# Substitutions in a nanobody designed against a YlxR family protein

The target was a YlxR family protein from an Anaerolineae bacterium.

Target sequence: MAKKKHIPQRTCIGCRTVKSKRDMIRIVRTPAQTLIIDSTGKANGRGVYVCTETQCLEKGLKKERLAQALKITPSDEVVAQLFRSVHDELSKA

Starting nanobody (VHH), numbered sequentially along the chain: QVQLVESGGGLVQAGGSLRLSCAASGFTSSYGFMAWYRQAPGKEREWVAAIFFVDGGTKYADSVKGRFTISRDNAKNTVYLQMNSLKPEDTAVYYCYVFTPNSYWGQGTQVTVSA

Computed backbone of the complex, before any changes:
């Protein structure tokens, strides 16, 4: 039988379900203590994943959920820049 | 509780203009955004424009860029969509949307552009 390719999986911080990382966006706390969306998977820093479904974003992008998962107390400006990036992801649909 | 009330829709001839308003109440956010979406009969809902609370920055879908302008009156928590050079393909129900990260939708306002 042909060897099956391993597809990396991660837990969504919104729904807490394990899924293929292709179905999610990665949010990274950079060494500069900012939050970015990492479309490459190569950005340096602590990362978490969230599905792009509305309910996952609502749960996963709450300030306290991000703070707990990424070990950061993000300022309003940092959260606002992340939400700008989330908007860009939502508008591609 | 959050309420979003759209107004300003109607019937207009191609080439004409309309101004939509979305009055928002019941939330406070310094880092969210408000947006307009639209849905034509038989089509999926699509994003049109957004305005970000933190800096007032705006973004537009390519299909409306140069014709539509989103703006916000922060004092009244109201967002406007100025729609110029309207085309029949702009015909849709237009929905106001807020992300905080909770999502809130308005009831929609009909825009109809006749040839």
């Amino acid at each position: 039988m042909a060897k099956k390719k391993h597809i990396p999986q991660r837990t969504c911080i919104g729904c807490r379900t394990v899924k293929s990382k292709r179905d999610m966006i990665r949010i990274v706390r950079t060494p500069a203590q900012t939050l970015i969306i990492d479309s490459t998977g190569k950005a340096n820093g602590r990362g978490v994943y969230v599905c792009t479904e509305t309910q996952c974003l609502e749960k996963g992008l709450k300030k306290e959920r991000l703070a707990q998962a990424l070990k950061i107390t993000p300022s309003d400006e940092v959260v606002a820049q992340l939400f700008r990036s989330v908007h860009d992801e939502l508008s591609k649909a | 509780q959050v309420q979003l009330v759209e107004s300003g829709g109607g019937l207009v001839q191609a080439g004409g203009s309309l101004r939509l308003s979305c009055a928002a109440s019941g939330f406070t956010s310094s880092y969210g955004f408000m947006a307009w979406y639209r849905q034509a009969p038989g089509k999926e809902r699509e994003w049109v424009a957004a305005i970000f609370f933190v800096d007032g920055g705006t973004k537009y879908a390519d299909s409306v860029k140069g014709r539509f302008t989103i703006s916000r009156d922060n004092a009244k928590n109201t967002v406007y969509l100025q729609m110029n050079s309207l085309k029949p393909e702009d015909t849709a129900v237009y929905y106001c949307y807020v992300f905080t990260p909770n999502s809130y939708w308005g009831q929609g306002t009909q825009v109809t552009v006749s040839a």

All structures and binding effects described here were predicted by computation, not measured.

## Trial 1: Y31R

In the binder's CDR1, Y31 lay against target D76, V79, A80 and F83. Replacing it with arginine was predicted to make binding much weaker, and the starting design remained the running best.

The variant could not be placed on the target with confidence. Although arginine might pair with D76, the rest of this patch is nonpolar and probably suited an aromatic ring better than a flexible, charged chain.

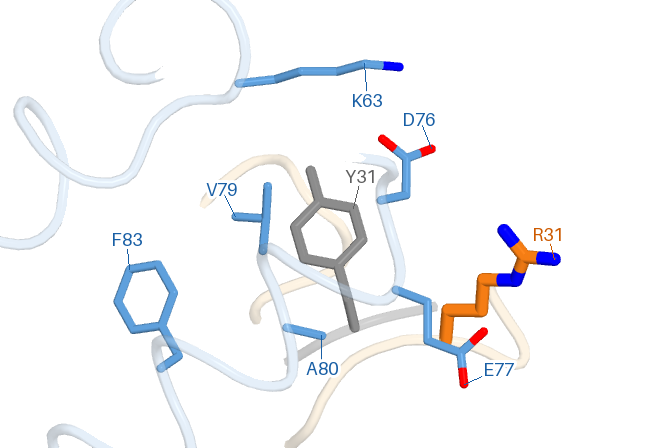
Y31R near target D76, V79, A80 and F83, with the old side chain in gray, the new one in orange and target residues in blue. In every panel, a dashed line is a polar contact in that particular model; some don't hold up in repeat predictions, and the text doesn't count them.

## Trial 2: G57S

Binder G57, in CDR2, only grazed target R84. Versus the running best, the G57S variant was probably the stronger binder, and it was carried forward.

Serine made equally little contact with R84, so the contacts did not explain the gain. It may have steadied CDR2 by restricting a backbone that glycine left flexible.

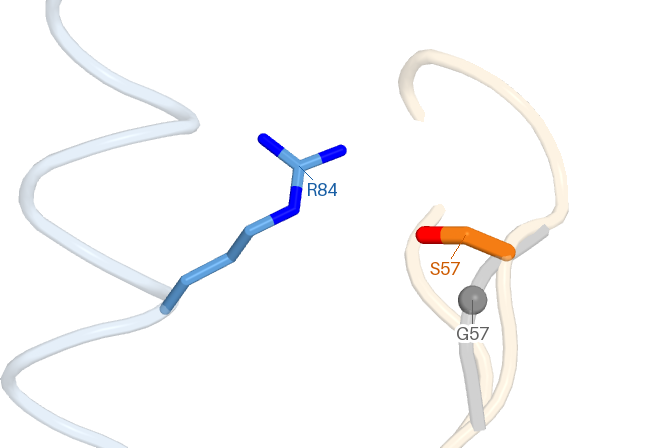
G57S beside target R84.

## Trial 3: Y31D

In the running best, binder Y31 touched target K63 as well as D76, V79, A80 and F83. Y31D in the binder sharply weakened predicted binding and was discarded.

No reliable binding mode emerged. Aspartate is too short to replace the ring, and it would bring a negative charge close to both nonpolar residues and D76.

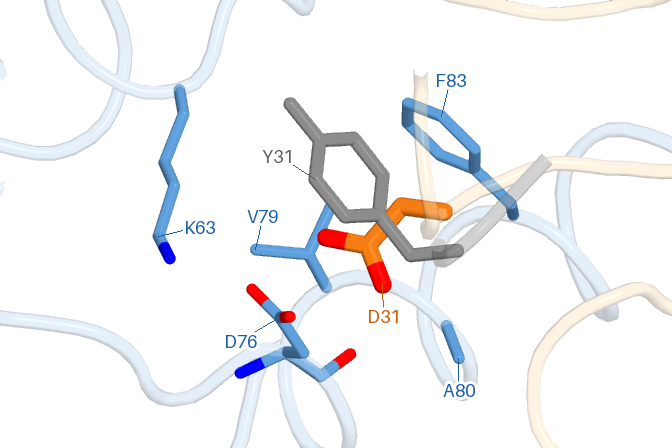
Y31D laid onto the earlier design's pose, near target K63, D76, V79, A80 and F83.

## Trial 4: F52T

The ring of binder F52, in CDR2, rested against target R84 and H87. Introducing F52T was expected to make binding far weaker, so phenylalanine stayed.

The modelled complex became uncertain. An aromatic face can lie along arginine and histidine side chains, and the much smaller threonine probably could not span both.

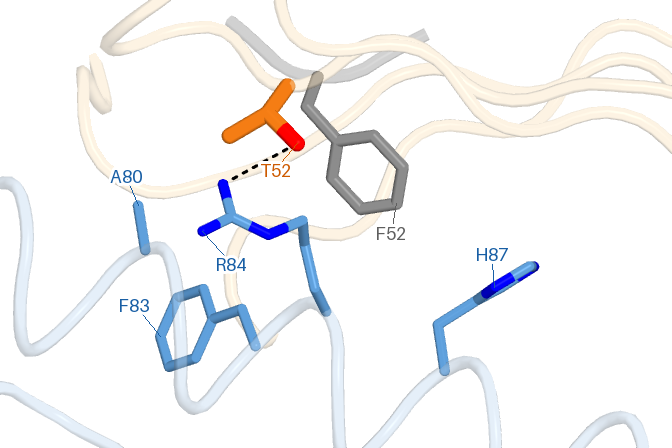
F52T with target A80, F83, R84 and H87.

## Trial 5: Y31D + N102S

Binder Y31 covered the patch around target A80 and F83, while N102 in CDR3 leaned on target E58. Against the running best, the Y31D + N102S variant was probably a much weaker binder, and neither substitution was kept.

Its position on the target was unresolved. Y31D alone had already been very damaging, so the effect of serine could not be separated out.

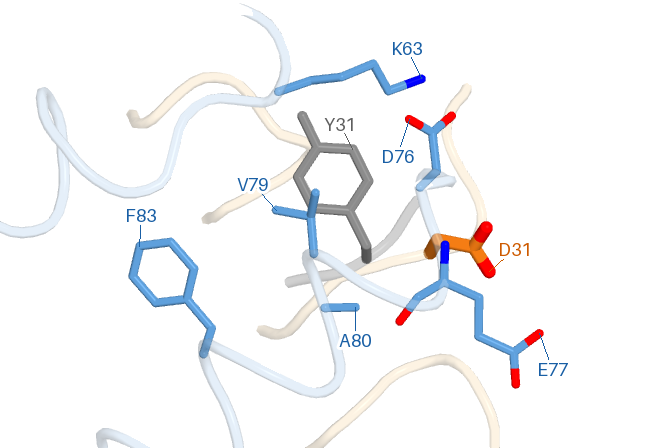
Y31D near target K63, D76, V79, A80 and F83.

## Trial 6: Y31D + N102G

This pair again replaced the binder tyrosine next to target F83, and it removed the side chain of N102 beside target E58. Y31D + N102G greatly weakened modelled binding, leaving the running best unchanged.

Again there was no dependable complex. Glycine did not rescue Y31D, but that revealed little about position 102 itself.

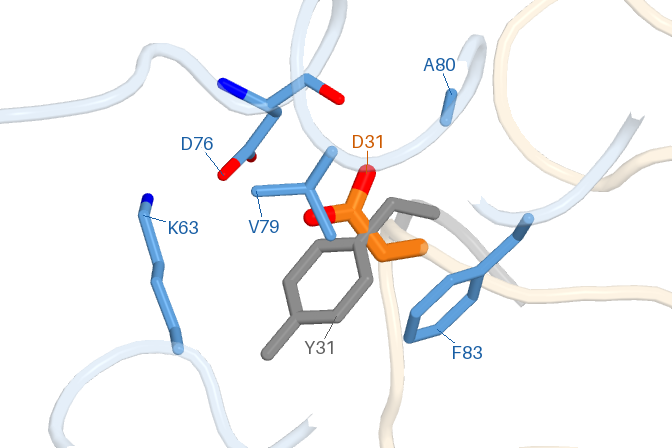
Y31D overlaid on the earlier design's pose, with target K63, D76, V79, A80 and F83.

## Trial 7: A50L

Binder A50, at the start of CDR2, touched target H87, as did binder F33, W47 and F52. Adding A50L was predicted to make binding much weaker, and it was dropped.

The variant found no convincing placement. With aromatic side chains already surrounding H87, there was probably room for a methyl group but not for leucine.

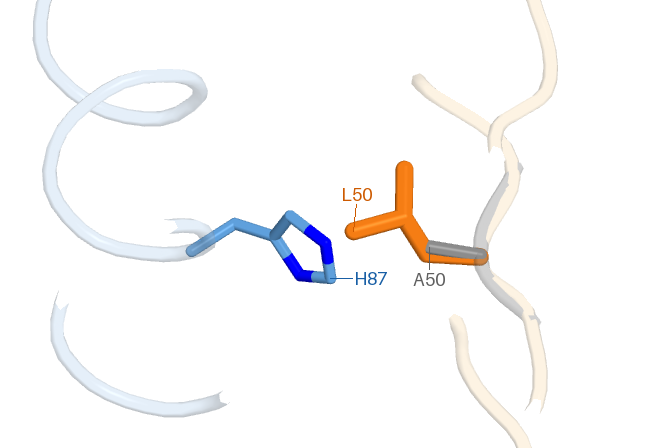
A50L laid onto the earlier design's pose beside target H87.

## Trial 8: S57A + F99W

Binder S57 had marginal contact with target R84, and F99 in CDR3 sat against target L61, F83 and V86. Versus the running best, the S57A + F99W variant was probably by far the weaker binder and was set aside.

No trustworthy pose was obtained. Tryptophan may have overfilled the nonpolar site between the target helices, though losing the serine hydroxyl could also have mattered.

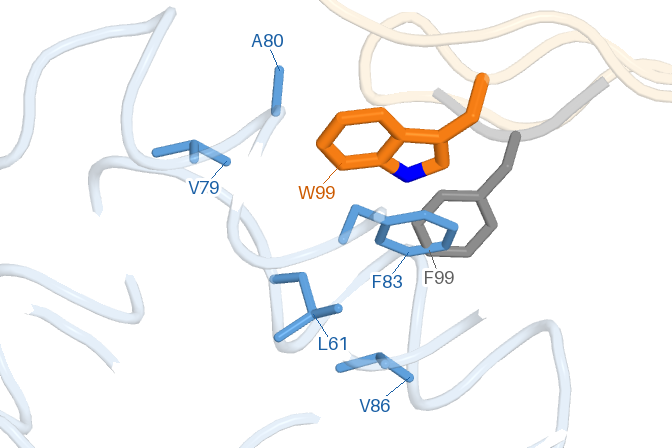
F99W among target L61, V79, A80, F83 and V86.

## Trial 9: Y97K + P101M

In the binder's CDR3, Y97 brushed target L90, while P101 nestled against target E58, L61, K62 and F83. Y97K + P101M severely weakened predicted binding and was not retained.

The docking arrangement was uncertain. Methionine would give up proline's compact shape and backbone constraint, and lysine would put a charge near a leucine. Either could have been responsible.

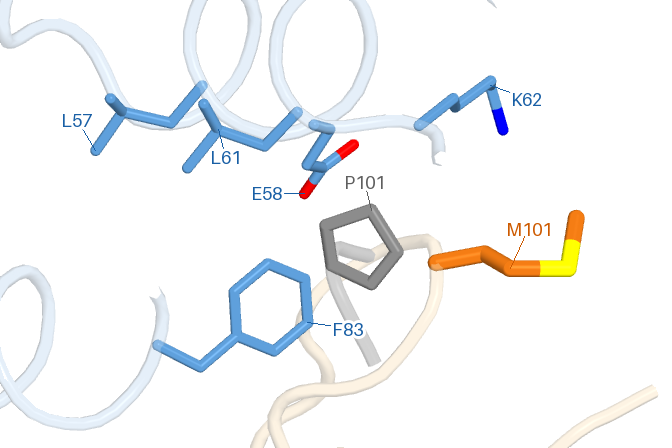
P101M superimposed on the earlier design's pose, near target L57, E58, L61, K62 and F83.

## Trial 10: V54A + F99L

Binder V54, in CDR2, contacted target A80, and F99 lay against target L61, F83 and V86. Adding V54A + F99L was expected to make binding tighter, and this variant became the running best.

A54 hardly reached A80, while L99 kept L61 and F83 but no longer met V86. Elsewhere, binder N102 exchanged its packing against target E58 for a hydrogen bond, and S103 settled against target T54 and E58. Binder S30 lost its hydrogen bond to target D76, and Y31 also left that residue.

Smaller side chains may have let the binder shift so that CDR3 fitted better. Neither substitution was tested alone, so the credit belonged to the pair.

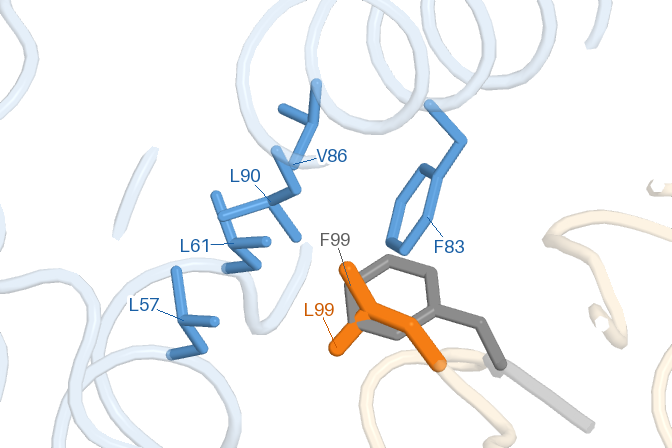
F99L with target L57, L61, F83, V86 and L90.

## Trial 11: F33Y + T100W

Binder F33, in CDR1, rested on target H87, and T100 in CDR3 skimmed target F83. Compared with the running best, the F33Y + T100W variant was probably a far weaker binder and was discarded.

The prediction did not settle on a reliable complex. Both substitutions added bulk, so crowding near H87 or F83 was plausible, but their effects could not be told apart.

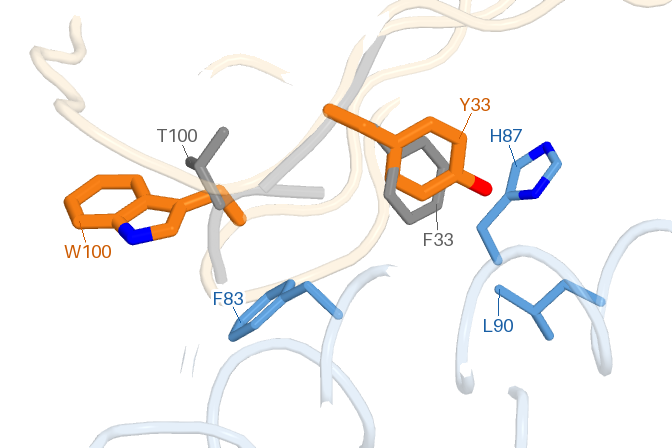
F33Y + T100W laid onto the earlier design's pose, with target F83, H87 and L90.

## Trial 12: S103R

Binder S103, in CDR3, fitted against target T54 and E58. S103R in the binder greatly weakened computed binding, so serine was kept.

The variant lacked a credible pose. Although E58 offered an opposite charge, arginine was probably too large for a position so close to the target helix.

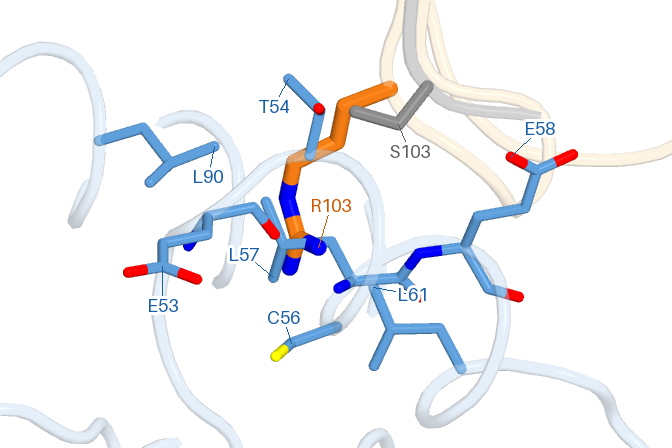
S103R overlaid on the earlier design's pose, near target E53, T54, L57, E58 and L61.

## Trial 13: S57K

Binder S57 lay at the edge of the interface, just within reach of target R84. Introducing S57K was predicted to make binding much weaker, and the running best stood.

Lysine made no stable contact with the target. In CDR3, binder P101 lost its contact with target E58, and N102 lost its hydrogen bond to the same residue. Repulsion from R84 may have shifted the binder, although the contacts did not establish this.

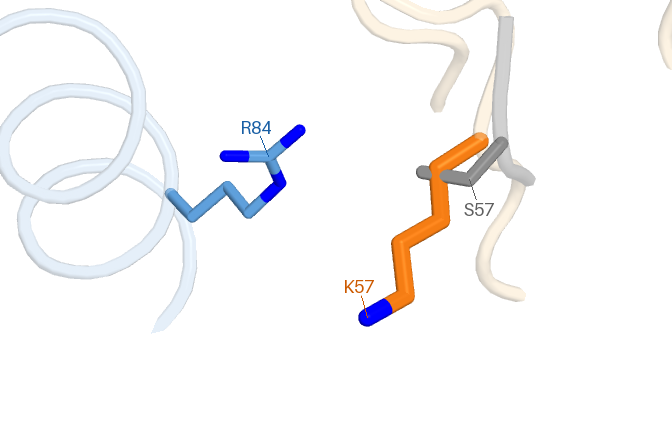
S57K beside target R84.

## Trial 14: P101M + S103K

Binder P101 touched target E58, L61, K62 and F83, and S103 touched target T54 and E58. Versus the running best, the P101M + S103K variant was probably much the weaker binder and was not carried forward.

No binding mode could be assigned with confidence. Lysine may have crowded the helix, as suspected for arginine, while methionine may have loosened the loop. P101M was never tested alone, so its share remained unknown.

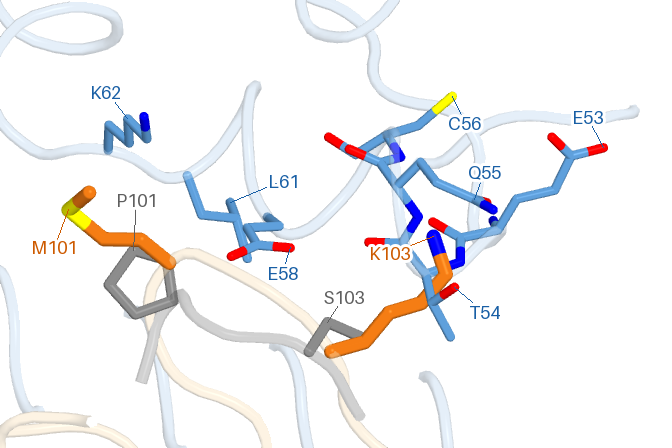
P101M + S103K laid onto the earlier design's pose, near target T54, E58, L61 and K62.

## Trial 15: Y31N

Binder Y31 now lay against target V79, A80 and F83. Y31N sharply weakened predicted binding, and tyrosine was retained.

The complex was again poorly defined. Asparagine is neutral, so unwanted charge could not explain every loss at this position. Removal of the broad ring was the likelier common cause.

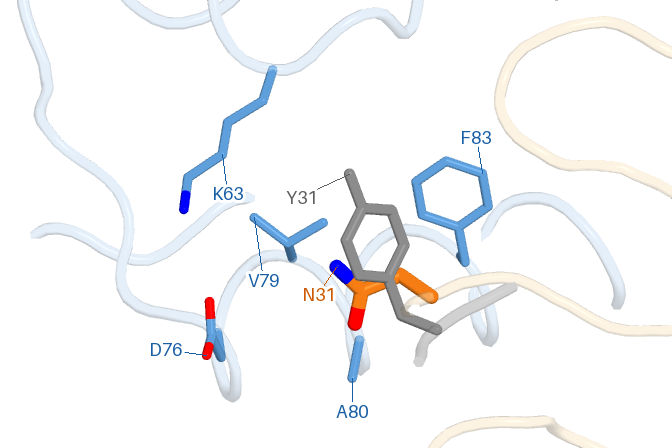
Y31N superimposed on the earlier design's pose, with target K63, D76, V79, A80 and F83.

## Trial 16: Y31I

This substitution put a branched, nonpolar side chain in place of the binder tyrosine covering target V79, A80 and F83. Adding Y31I was expected to make binding far weaker, and it was dropped.

Isoleucine still touched A80 and F83 but missed V79, and binder P101 lost contact with target E58. Nonpolar character alone was apparently insufficient without tyrosine's reach and flat shape.

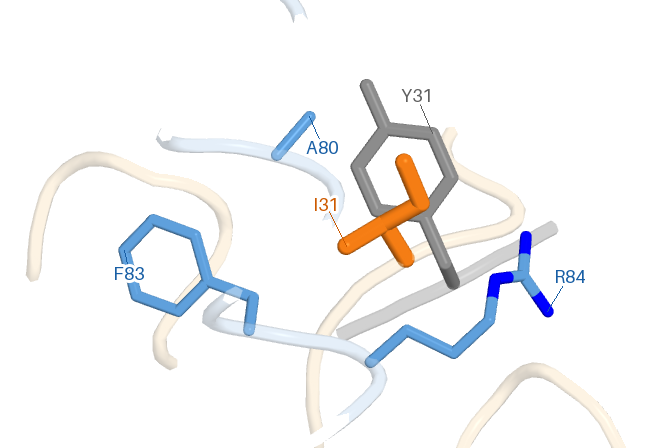
Y31I near target A80, F83 and R84, with the old binder laid onto the new pose.

## The final design and what the target favors

The best design overall came from trial 10 and carried V54A + G57S + F99L. It was predicted to bind far better than the starting design, with moderate confidence in the modelled interface.

Final sequence: QVQLVESGGGLVQAGGSLRLSCAASGFTSSYGFMAWYRQAPGKEREWVAAIFFADGSTKYADSVKGRFTISRDNAKNTVYLQMNSLKPEDTAVYYCYVLTPNSYWGQGTQVTVSA

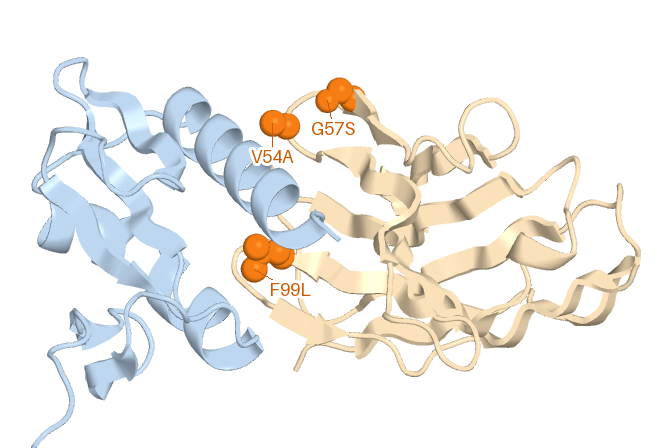
The whole final complex, with the target in pale blue, the binder in pale orange and side chains that differ from the start as orange spheres.

The predictions favored close coverage of the target's helical face. Target V79, A80 and F83 suited tyrosine at binder position 31, where charged, polar and aliphatic replacements all fared much worse. Target L61 and F83 accommodated the nonpolar L99 and compact P101. Target H87 was enclosed by binder F33, W47 and F52, with a small A50 alongside and a hydrogen bond from W47.

Polar contacts completed the modelled interface. Binder D55 and K59 formed salt bridges with target R84 and D88, respectively, though neither was varied. Target E58 was met by a hydrogen bond from N102 and by the small S103. Serine was preferred at 57, and alanine at 54 was favored together with L99.

The predictions argued against removing the rings at 31 or 52, enlarging A50, or placing long, positively charged side chains at 57 or 103, even with an acidic target residue next to 103. Extra bulk at 33 and 99–101 also looked unfavorable, although that evidence came only from paired substitutions.